Q: The target is an acyl dehydratase from Sulfobacillus, with this sequence: MFDRNFESFNVGDTYISSSRTIRPEDIDIFAEWSGDHYPLHTDETYAKSTRYGERILHGLGTLSISFGLIPLKAPEVIALYGLDHVRFLRPVTIGMAIHVRLVCTNLRHHEQGGIVQVHMTTEDHDGNPLMSAEITMLMRRQS
The starting nanobody, numbered sequentially along its chain, is the first incumbent: QVQLQESGGGLVQPGGSLRLSCAASGTLISDHLMGWYRQAPGKERELVASISGDDDTGYAESVEGRFTISRDNVKNTLYLQMNSLKPEDTAMYYCRDLDTGSWGQGTQVTVSS

Folding the sequences together gives this model.
Amino acid sequence: MFDRNFESFNVGDTYISSSRTIRPEDIDIFAEWSGDHYPLHTDETYAKSTRYGERILHGLGTLSISFGLIPLKAPEVIALYGLDHVRFLRPVTIGMAIHVRLVCTNLRHHEQGGIVQVHMTTEDHDGNPLMSAEITMLMRRQS
Amino acid sequence: QVQLQESGGGLVQPGGSLRLSCAASGTLISDHLMGWYRQAPGKERELVASISGDDDTGYAESVEGRFTISRDNVKNTLYLQMNSLKPEDTAMYYCRDLDTGSWGQGTQVTVSS
Repeated sequence: MFDRNFESFNVGDTYISSSRTIRPEDIDIFAEWSGDHYPLHTDETYAKSTRYGERILHGLGTLSISFGLIPLKAPEVIALYGLDHVRFLRPVTIGMAIHVRLVCTNLRHHEQGGIVQVHMTTEDHDGNPLMSAEITMLMRRQS
Repeated sequence: QVQLQESGGGLVQPGGSLRLSCAASGTLISDHLMGWYRQAPGKERELVASISGDDDTGYAESVEGRFTISRDNVKNTLYLQMNSLKPEDTAMYYCRDLDTGSWGQGTQVTVSS
């Protein structure tokens, strides 16, 4: 999706990523890297006692992995400009295969480039939504 | 439970106008990202207009200048004003609340002489 210049985008453009299966190591790596050791994610005994019944991936871990499924190309991407309306809709568990679905919702000029806004949905194998967000990217303009 | 109910579709001649409505219940749409999609026969569903919670609008190139998306927060209703209709605009039109993932059932627009 973010692998071309601003002028190449149209409202309504879509992208569907490849799938990624969530492993126990993905949770452990995110906990260690971020410092978020909340026991719902890291303690099997505690997680079994909750309504979820197992460890679940951090919401921010799902967001991070989801963004990693989107193609980015230098020098076309200038910056991740913002995230809005991030919603964590369903728990993401070990063994789930997830992918992202994007749709371009808005385009506008910016002094430093072009603003490309997309709606992202992270889905399981069956297409059930796991999370959603509005992504604002500052993209390079041609000319 | 979120429900979206479209209305206002119909048969219209080229160059004509229609106004689609989408009444929402079960949520307030006033700060949601909302969109109108369409699906022509044999094609995938495509986004044609969007309106953000801050009322920023985006339009597909094929409809820009002819279609206007708007929202009435008092009636909790999304609109699509469609002017200068062309045969290529013939499709089933769907309302979507992108914040909740909900879809309406669709309303048919047919542009034919």
All structures and outcomes here are computed by a structure prediction model; no assay has measured any binding. Take Gly58Ser + Tyr59Arg, in the binder's CDR2. Gly58 lightly touches the target's Val11, Thr105 and Asn106, and Tyr59 grazes Val11. Statement: this double substitution would impair recognition of the target. True?

A: True; recognition is predicted to be badly impaired, and the incumbent stays. The model finds no reliable placement for either new residue. Both are polar and Ser58 is larger than glycine, which may suit the spot beside Val11 poorly, though the pair can't be separated.

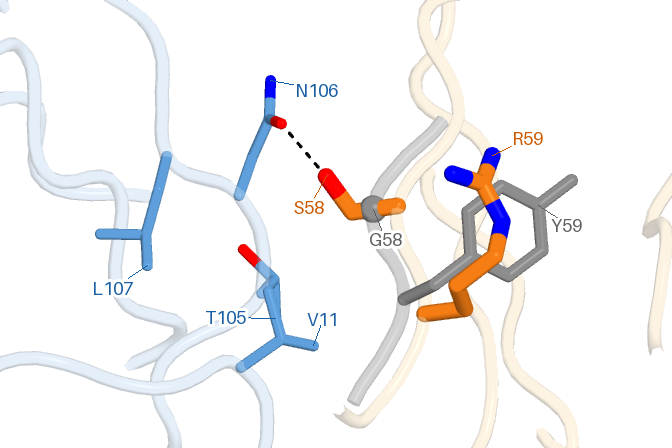
Gly58Ser + Tyr59Arg near the target's Val11, Thr105, Asn106 and Leu107, with old side chains gray, new ones orange and target residues blue. The close-ups each come from a single predicted structure, whose polar contacts are dashed; the text follows the consensus of the predictions, so the two can differ.

Q: Next, Leu33Asn + Ser50Ala. Leu33, in CDR1, packs against the target's His119 and Glu134. Ser50, in CDR2, packs against Thr105 and its side chain hydrogen-bonds to that residue's backbone. Would you expect this mutant to loosen the binder's hold on the target?

A: Yes, the predicted hold loosens, so the incumbent is kept. Asn33 makes only slight contact with His85, His119 and Glu134, while Ala50 still packs on Thr105 without the hydrogen bond. The binder's Asp99 gains a backbone hydrogen bond to Ser132, but that doesn't compensate. Lost nonpolar packing at 33 is a likely cause; the lost bond at 50 may be another.

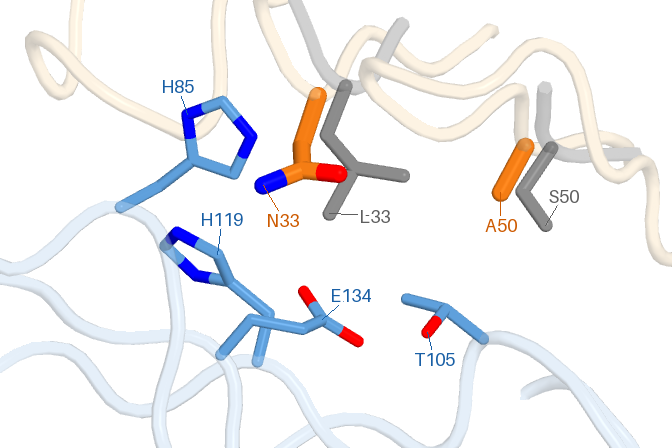
Leu33Asn + Ser50Ala, with the target's His85, Thr105, His119 and Glu134.

Q: Now Ser50His + Leu98Pro, on the same incumbent. Ser50 has the Thr105 contacts just described. Leu98, in CDR3, packs on the target's His119 and bonds to it through its own backbone. Which direction does the affinity for the target move?

A: Sharply downward, by prediction, and the incumbent remains. Neither His50 nor Pro98 settles into a dependable position. Histidine is much bulkier than serine, which may be a problem against Thr105, but Pro98 could equally be responsible.

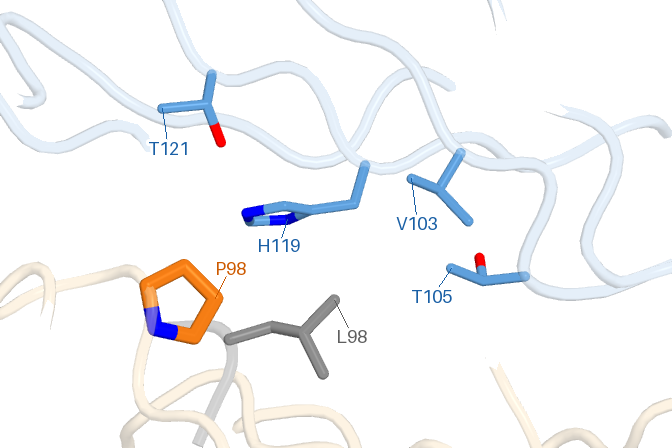
Leu98Pro, with the target's Val103, Thr105, His119 and Thr121.

Q: Consider Gly58Gln + Tyr59Leu, where the old residues make only their light contacts: Gly58 with Val11, Thr105 and Asn106 of the target, Tyr59 with Val11. What is your best estimate: does the mutant strengthen, weaken or preserve binding?

A: It weakens binding greatly, by this estimate, and is dropped. The model can't place the altered loop with confidence. Leu59 is nonpolar, so polarity at 59 is not a sufficient explanation; the added bulk at 58 may matter.

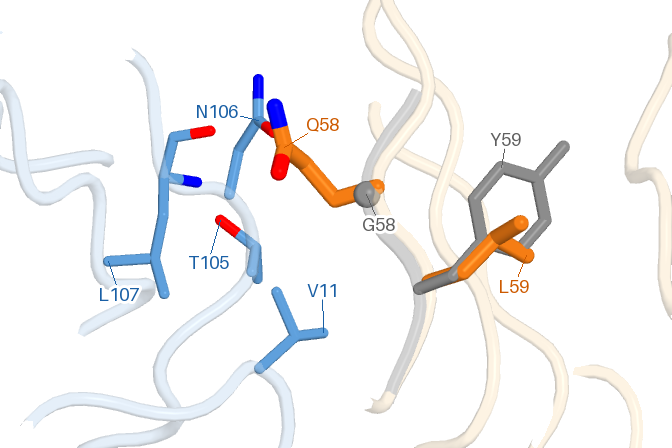
Gly58Gln + Tyr59Leu laid onto the earlier design's pose, with the target's Val11, Thr105, Asn106 and Leu107.

Q: Leu33Arg + Ser50Arg puts two arginines in place of Leu33, which packs on the target's His119 and Glu134, and Ser50, which packs on and bonds to Thr105. With respect to the target, is this mutant predicted to improve on the incumbent?

A: No, it is a large step backward, and the incumbent stands. No trustworthy position emerges for either arginine. Two long, charged side chains replacing a nonpolar one and a small one probably fit poorly, even with Glu134 nearby.

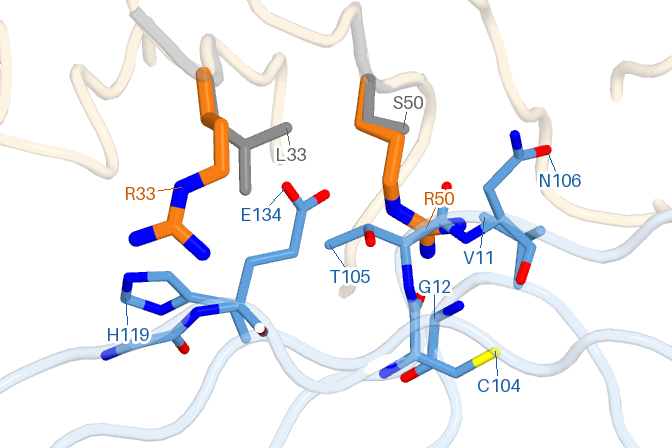
Leu33Arg + Ser50Arg laid onto the earlier design's pose, with the target's Val11, Gly12, Cys104, Thr105, Asn106, His119, Ala133 and Glu134.

Q: Gly58Asn + Leu98Ser changes the glycine that brushes Val11, Thr105 and Asn106, and the leucine that packs on His119 and bonds to it through its backbone. Statement: this would impair recognition of the target. True?

A: True; recognition is predicted to suffer severely, so neither substitution is kept. Both residues lose a confident position. Serine is smaller and more polar than leucine, so weaker packing on His119 is plausible, but Asn58 may contribute.

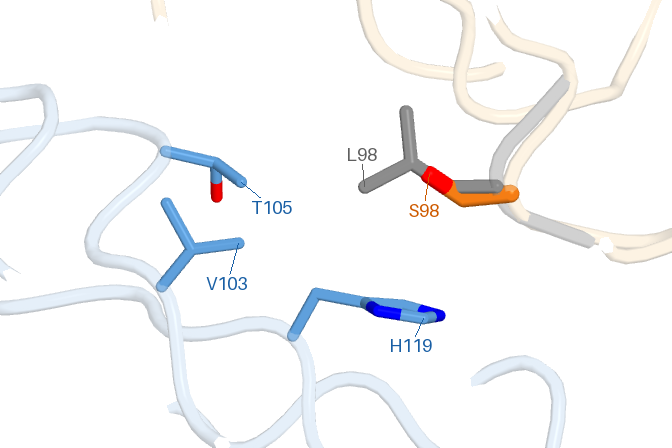
Leu98Ser laid onto the earlier design's pose, with the target's Val103, Thr105 and His119.

Q: Gly58Leu + Leu98Ile alters the same two positions, with the same starting contacts, but both new side chains are nonpolar. Would you expect it to loosen the hold on the target?

A: Yes, the predicted hold loosens drastically, and the incumbent is unchanged. Again neither residue is placed reliably. Isoleucine is as greasy as leucine, so polarity can't be the cause here; the bulk of Leu58 where glycine was is one candidate.

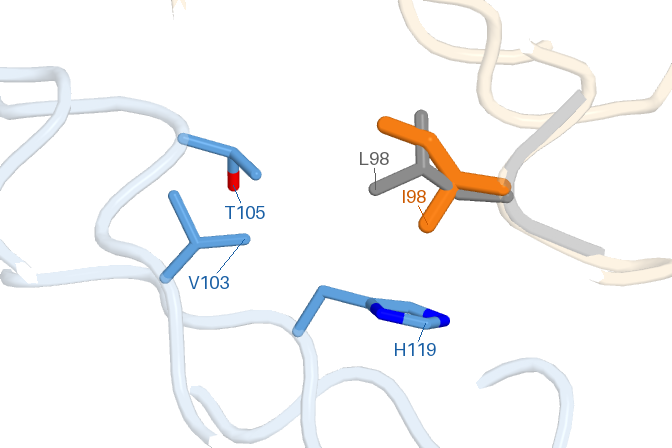
Leu98Ile laid onto the earlier design's pose, with the target's Val103, Thr105 and His119.

Q: Asp31Tyr + Thr57Asn pairs a CDR1 change with a CDR2 change. Asp31 grazes the target's His85, and Thr57 grazes Asn106. Which direction does the affinity move?

A: Downward, by prediction, and the incumbent survives. Yet Tyr31 gains a backbone hydrogen bond to His85, and Asn57 keeps the light touch on Asn106. These contacts don't explain the decline.

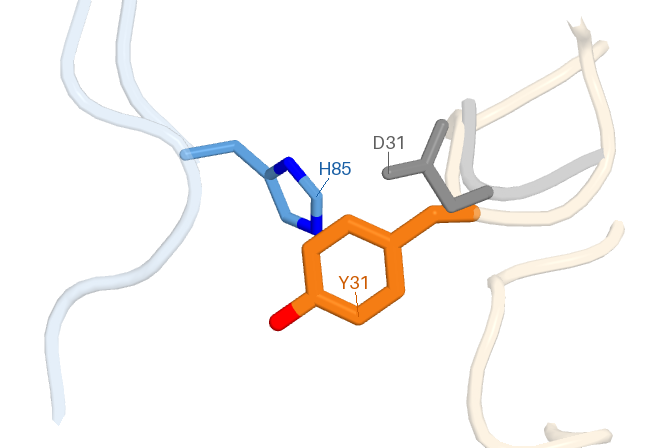
Asp31Tyr, with the target's His85.

Q: With Tyr59Trp + Leu98Glu, the tyrosine lightly touches Val11, while the leucine packs on His119 and holds it with a backbone hydrogen bond. Does this mutant strengthen, weaken or preserve binding, at best estimate?

A: It weakens binding greatly, by this estimate, and is set aside. The model is unsure where either residue sits. Glutamate swaps a nonpolar side chain for a charged one, which likely disfavors packing at 98, though Trp59 is not cleared.

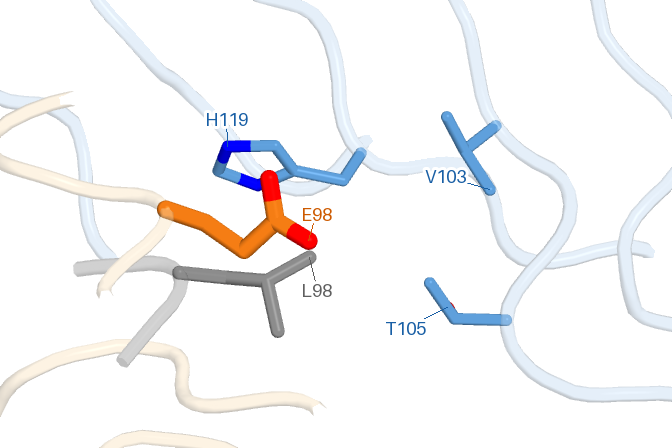
Leu98Glu, with the target's Val103, Thr105 and His119.

Q: Leu33Pro + Thr100Leu changes the CDR1 leucine packed on His119 and Glu134, and a CDR3 threonine with no steady target contact. Is the mutant predicted to improve on the incumbent?

A: Yes, an improvement; both substitutions carry forward. Pro33 keeps the packing on His119 and Glu134, and Leu100 lightly meets Pro129. Elsewhere, the binder's Asp31 forms a salt bridge with the target's Arg87, and Gly53 a backbone hydrogen bond to Glu134. Against that, Leu47 stops packing on Val103, Leu98 loses its backbone bond to His119, and Asp54 sits near the like-charged Asp84. The new polar contacts plausibly outweigh these costs, but the pair shares the credit.

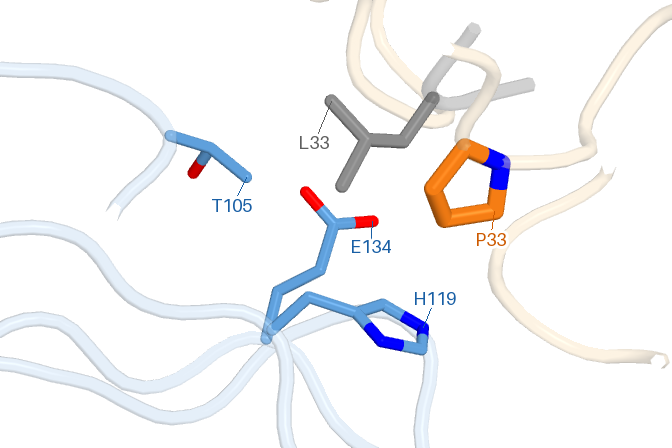
Leu33Pro, with the target's Thr105, His119 and Glu134.

Q: On this new incumbent, try Gly58Val + Leu98Phe. Gly58 lightly touches Thr105 and Asn106, and Leu98 packs on His119. Statement: this would impair recognition of the target. True?

A: True; recognition is predicted to be heavily impaired, and the incumbent stays. Neither residue finds a confident position. Both new side chains are nonpolar but larger than the old ones, so crowding is a reasonable suspicion.

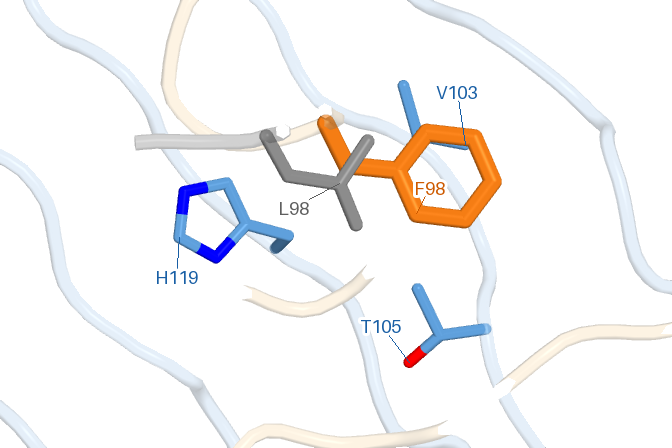
Leu98Phe, with the target's Val103, Thr105 and His119.

Q: Tyr59His + Asp99Leu: the tyrosine touches Val11 lightly, and the CDR3 aspartate hydrogen-bonds to the target's His119 and Ser132. Would you expect the hold to loosen?

A: Yes, it loosens in the prediction, and the incumbent is retained. His59 keeps the slight contact with Val11. Leu99 packs on Arg87 instead, and its side chain cannot hydrogen-bond, so losing those two bonds is the likelier cause.

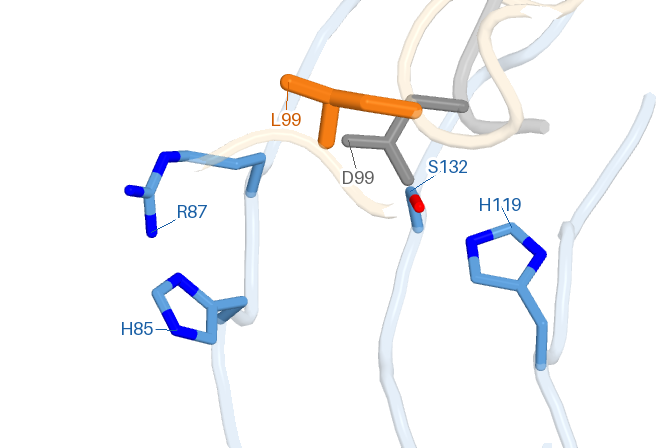
Asp99Leu, with the target's His85, Arg87, His119 and Ser132.

Q: Next comes Ser50Lys + Gly53Met, both in CDR2. Ser50 packs on Thr105 and bonds to its backbone; Gly53 makes a backbone hydrogen bond to Glu134. Which direction does the affinity move?

A: Far downward, by prediction, and neither substitution is adopted. The model commits to no position for either. Both side chains are long where the originals are small, so lack of room is a fair inference.

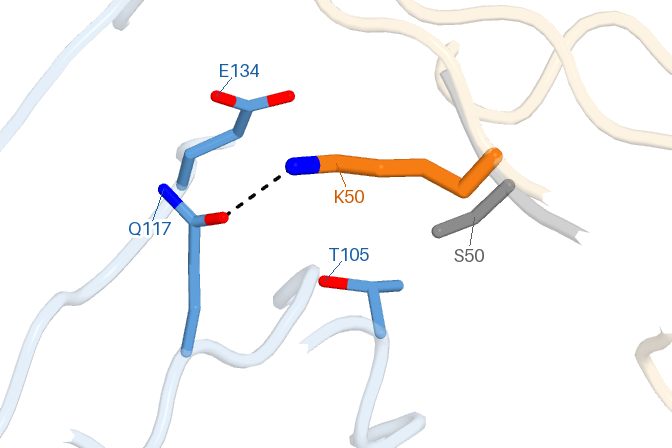
Ser50Lys, with the target's Thr105, Gln117 and Glu134.

Q: Ser50Phe + Asp99Asn replaces the serine that packs on and bonds to Thr105, and the aspartate that bonds to His119 and Ser132. Does it strengthen, weaken or preserve binding?

A: It weakens binding greatly, by this estimate, so the incumbent holds. Phe50 still packs on Thr105, and Asn99 keeps only the bond to Ser132. Pro33 and Gly53 lose their contacts with Glu134, and Leu47 loses Thr105. The large phenylalanine may disturb its surroundings, but Asn99 could share the blame.

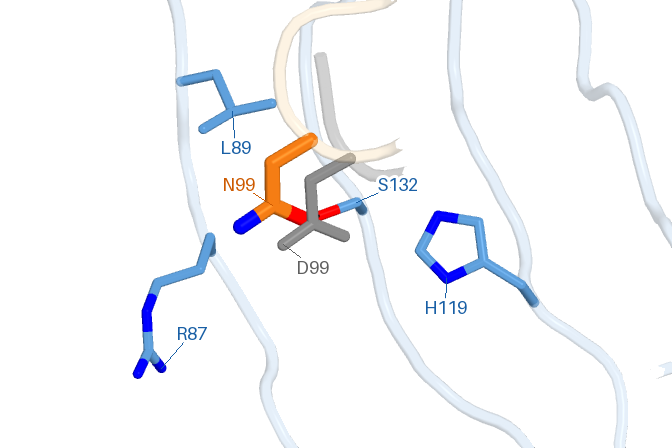
Asp99Asn, with the target's Arg87, Leu89, His119 and Ser132.

Q: Asp54Ala + Thr57Ser stays within CDR2. Asp54 hydrogen-bonds to the target's His85 but lies close to Asp84, and Thr57 makes a backbone hydrogen bond to Asn106. Is this mutant predicted to improve on the incumbent?

A: Yes, an improvement, and both changes are kept. Ala54 has no steady target contact, while Ser57 retains the backbone bond to Asn106. Relief from the repulsion between two negative charges probably outweighs the lost bond to His85.

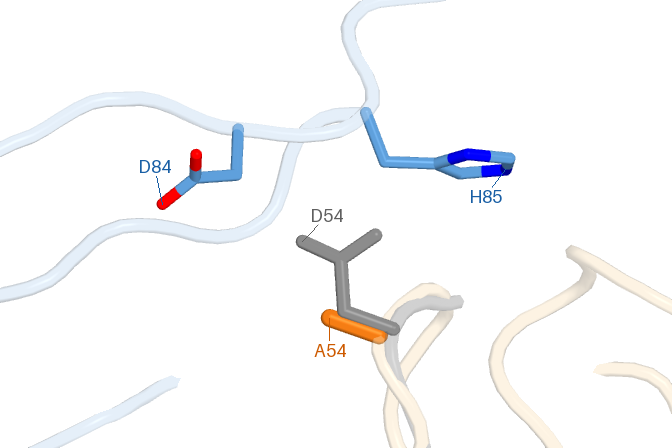
Asp54Ala, with the target's Asp84 and His85.

Q: On the updated incumbent, Ser52Asn + Tyr59Phe changes a serine that brushes Glu134 and the tyrosine that brushes Val11. Statement: this would impair recognition of the target. True?

A: True; recognition is predicted to be impaired, and the incumbent is kept. Asn52 shifts its light contact to Gln117, Phe59 still touches Val11, and Gly53 loses its backbone bond to Glu134. That lost bond may account for the decline.

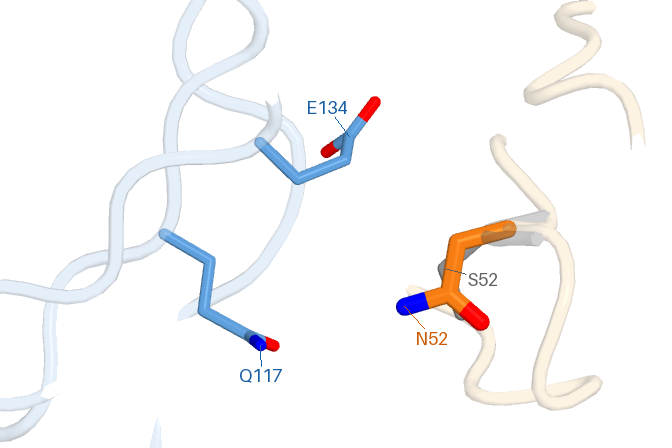
Ser52Asn, with the target's Gln117 and Glu134.

Q: Ser50Arg + Gly58Met affects the serine that packs on and bonds to Thr105, and the glycine lightly touching Thr105 and Asn106. Would you expect it to loosen the hold?

A: Yes, dramatically, in the prediction, and the incumbent is untouched. Neither side chain is positioned with any certainty. Both are far larger than what they replace, which probably crowds this part of the interface.

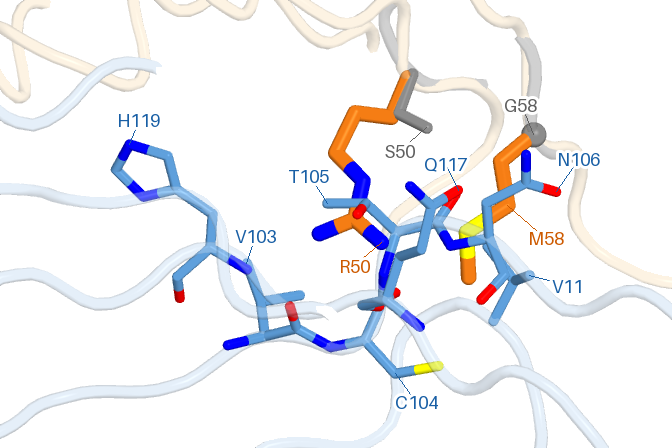
Ser50Arg + Gly58Met laid onto the earlier design's pose, with the target's Val11, Val103, Cys104, Thr105, Asn106, Gln117 and His119.

Q: Ser50Ala + Gly53Ala affects the serine that packs on and bonds to Thr105, and the glycine with a backbone bond to Glu134. Which direction does the affinity move?

A: Upward, by prediction, and both substitutions join the incumbent. Ala50 keeps its packing on Thr105 but gives up the hydrogen bond. Ala53 keeps the backbone bond to Glu134 and newly packs on His85, a gain that may outweigh the loss.

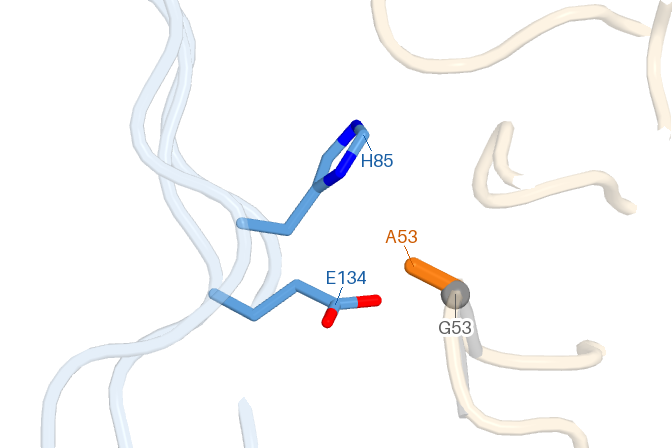
Gly53Ala, with the target's His85 and Glu134.

Q: Which design is best overall, and what does this target want from a binder?

A: The best is this last incumbent, predicted to be far better than the start: QVQLQESGGGLVQPGGSLRLSCAASGTLISDHPMGWYRQAPGKERELVAAISAADDSGYAESVEGRFTISRDNVKNTLYLQMNSLKPEDTAMYYCRDLDLGSWGQGTQVTVSS

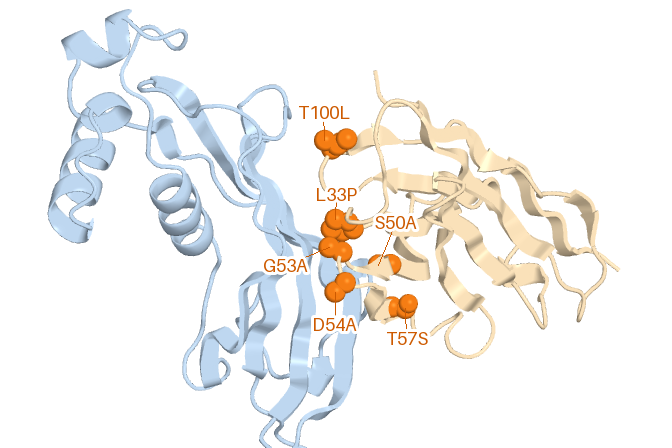
The whole final complex, target pale blue and binder pale orange, with the side chains that differ from the start as orange spheres.

The predictions favor small residues in CDR2. Position 50 wants alanine or serine against Thr105; every mutant with histidine, arginine, lysine or phenylalanine there does far worse. Position 53 suits alanine, which reaches His85 while its backbone holds Glu134. Glycine is the safe choice at 58, since every mutant replacing it fails badly, though always alongside another change. At 54, avoid a negative charge near Asp84.

Position 33 favors a nonpolar residue, leucine or better proline, against His119 and Glu134; asparagine and arginine appear only in losing pairs. In CDR3, keep Leu98 on His119 and Asp99 hydrogen-bonding to His85, His119 and Ser132. No replacement at either succeeds, but none is tested alone. Keeping Asp31 also looks wise, for its salt bridge with Arg87.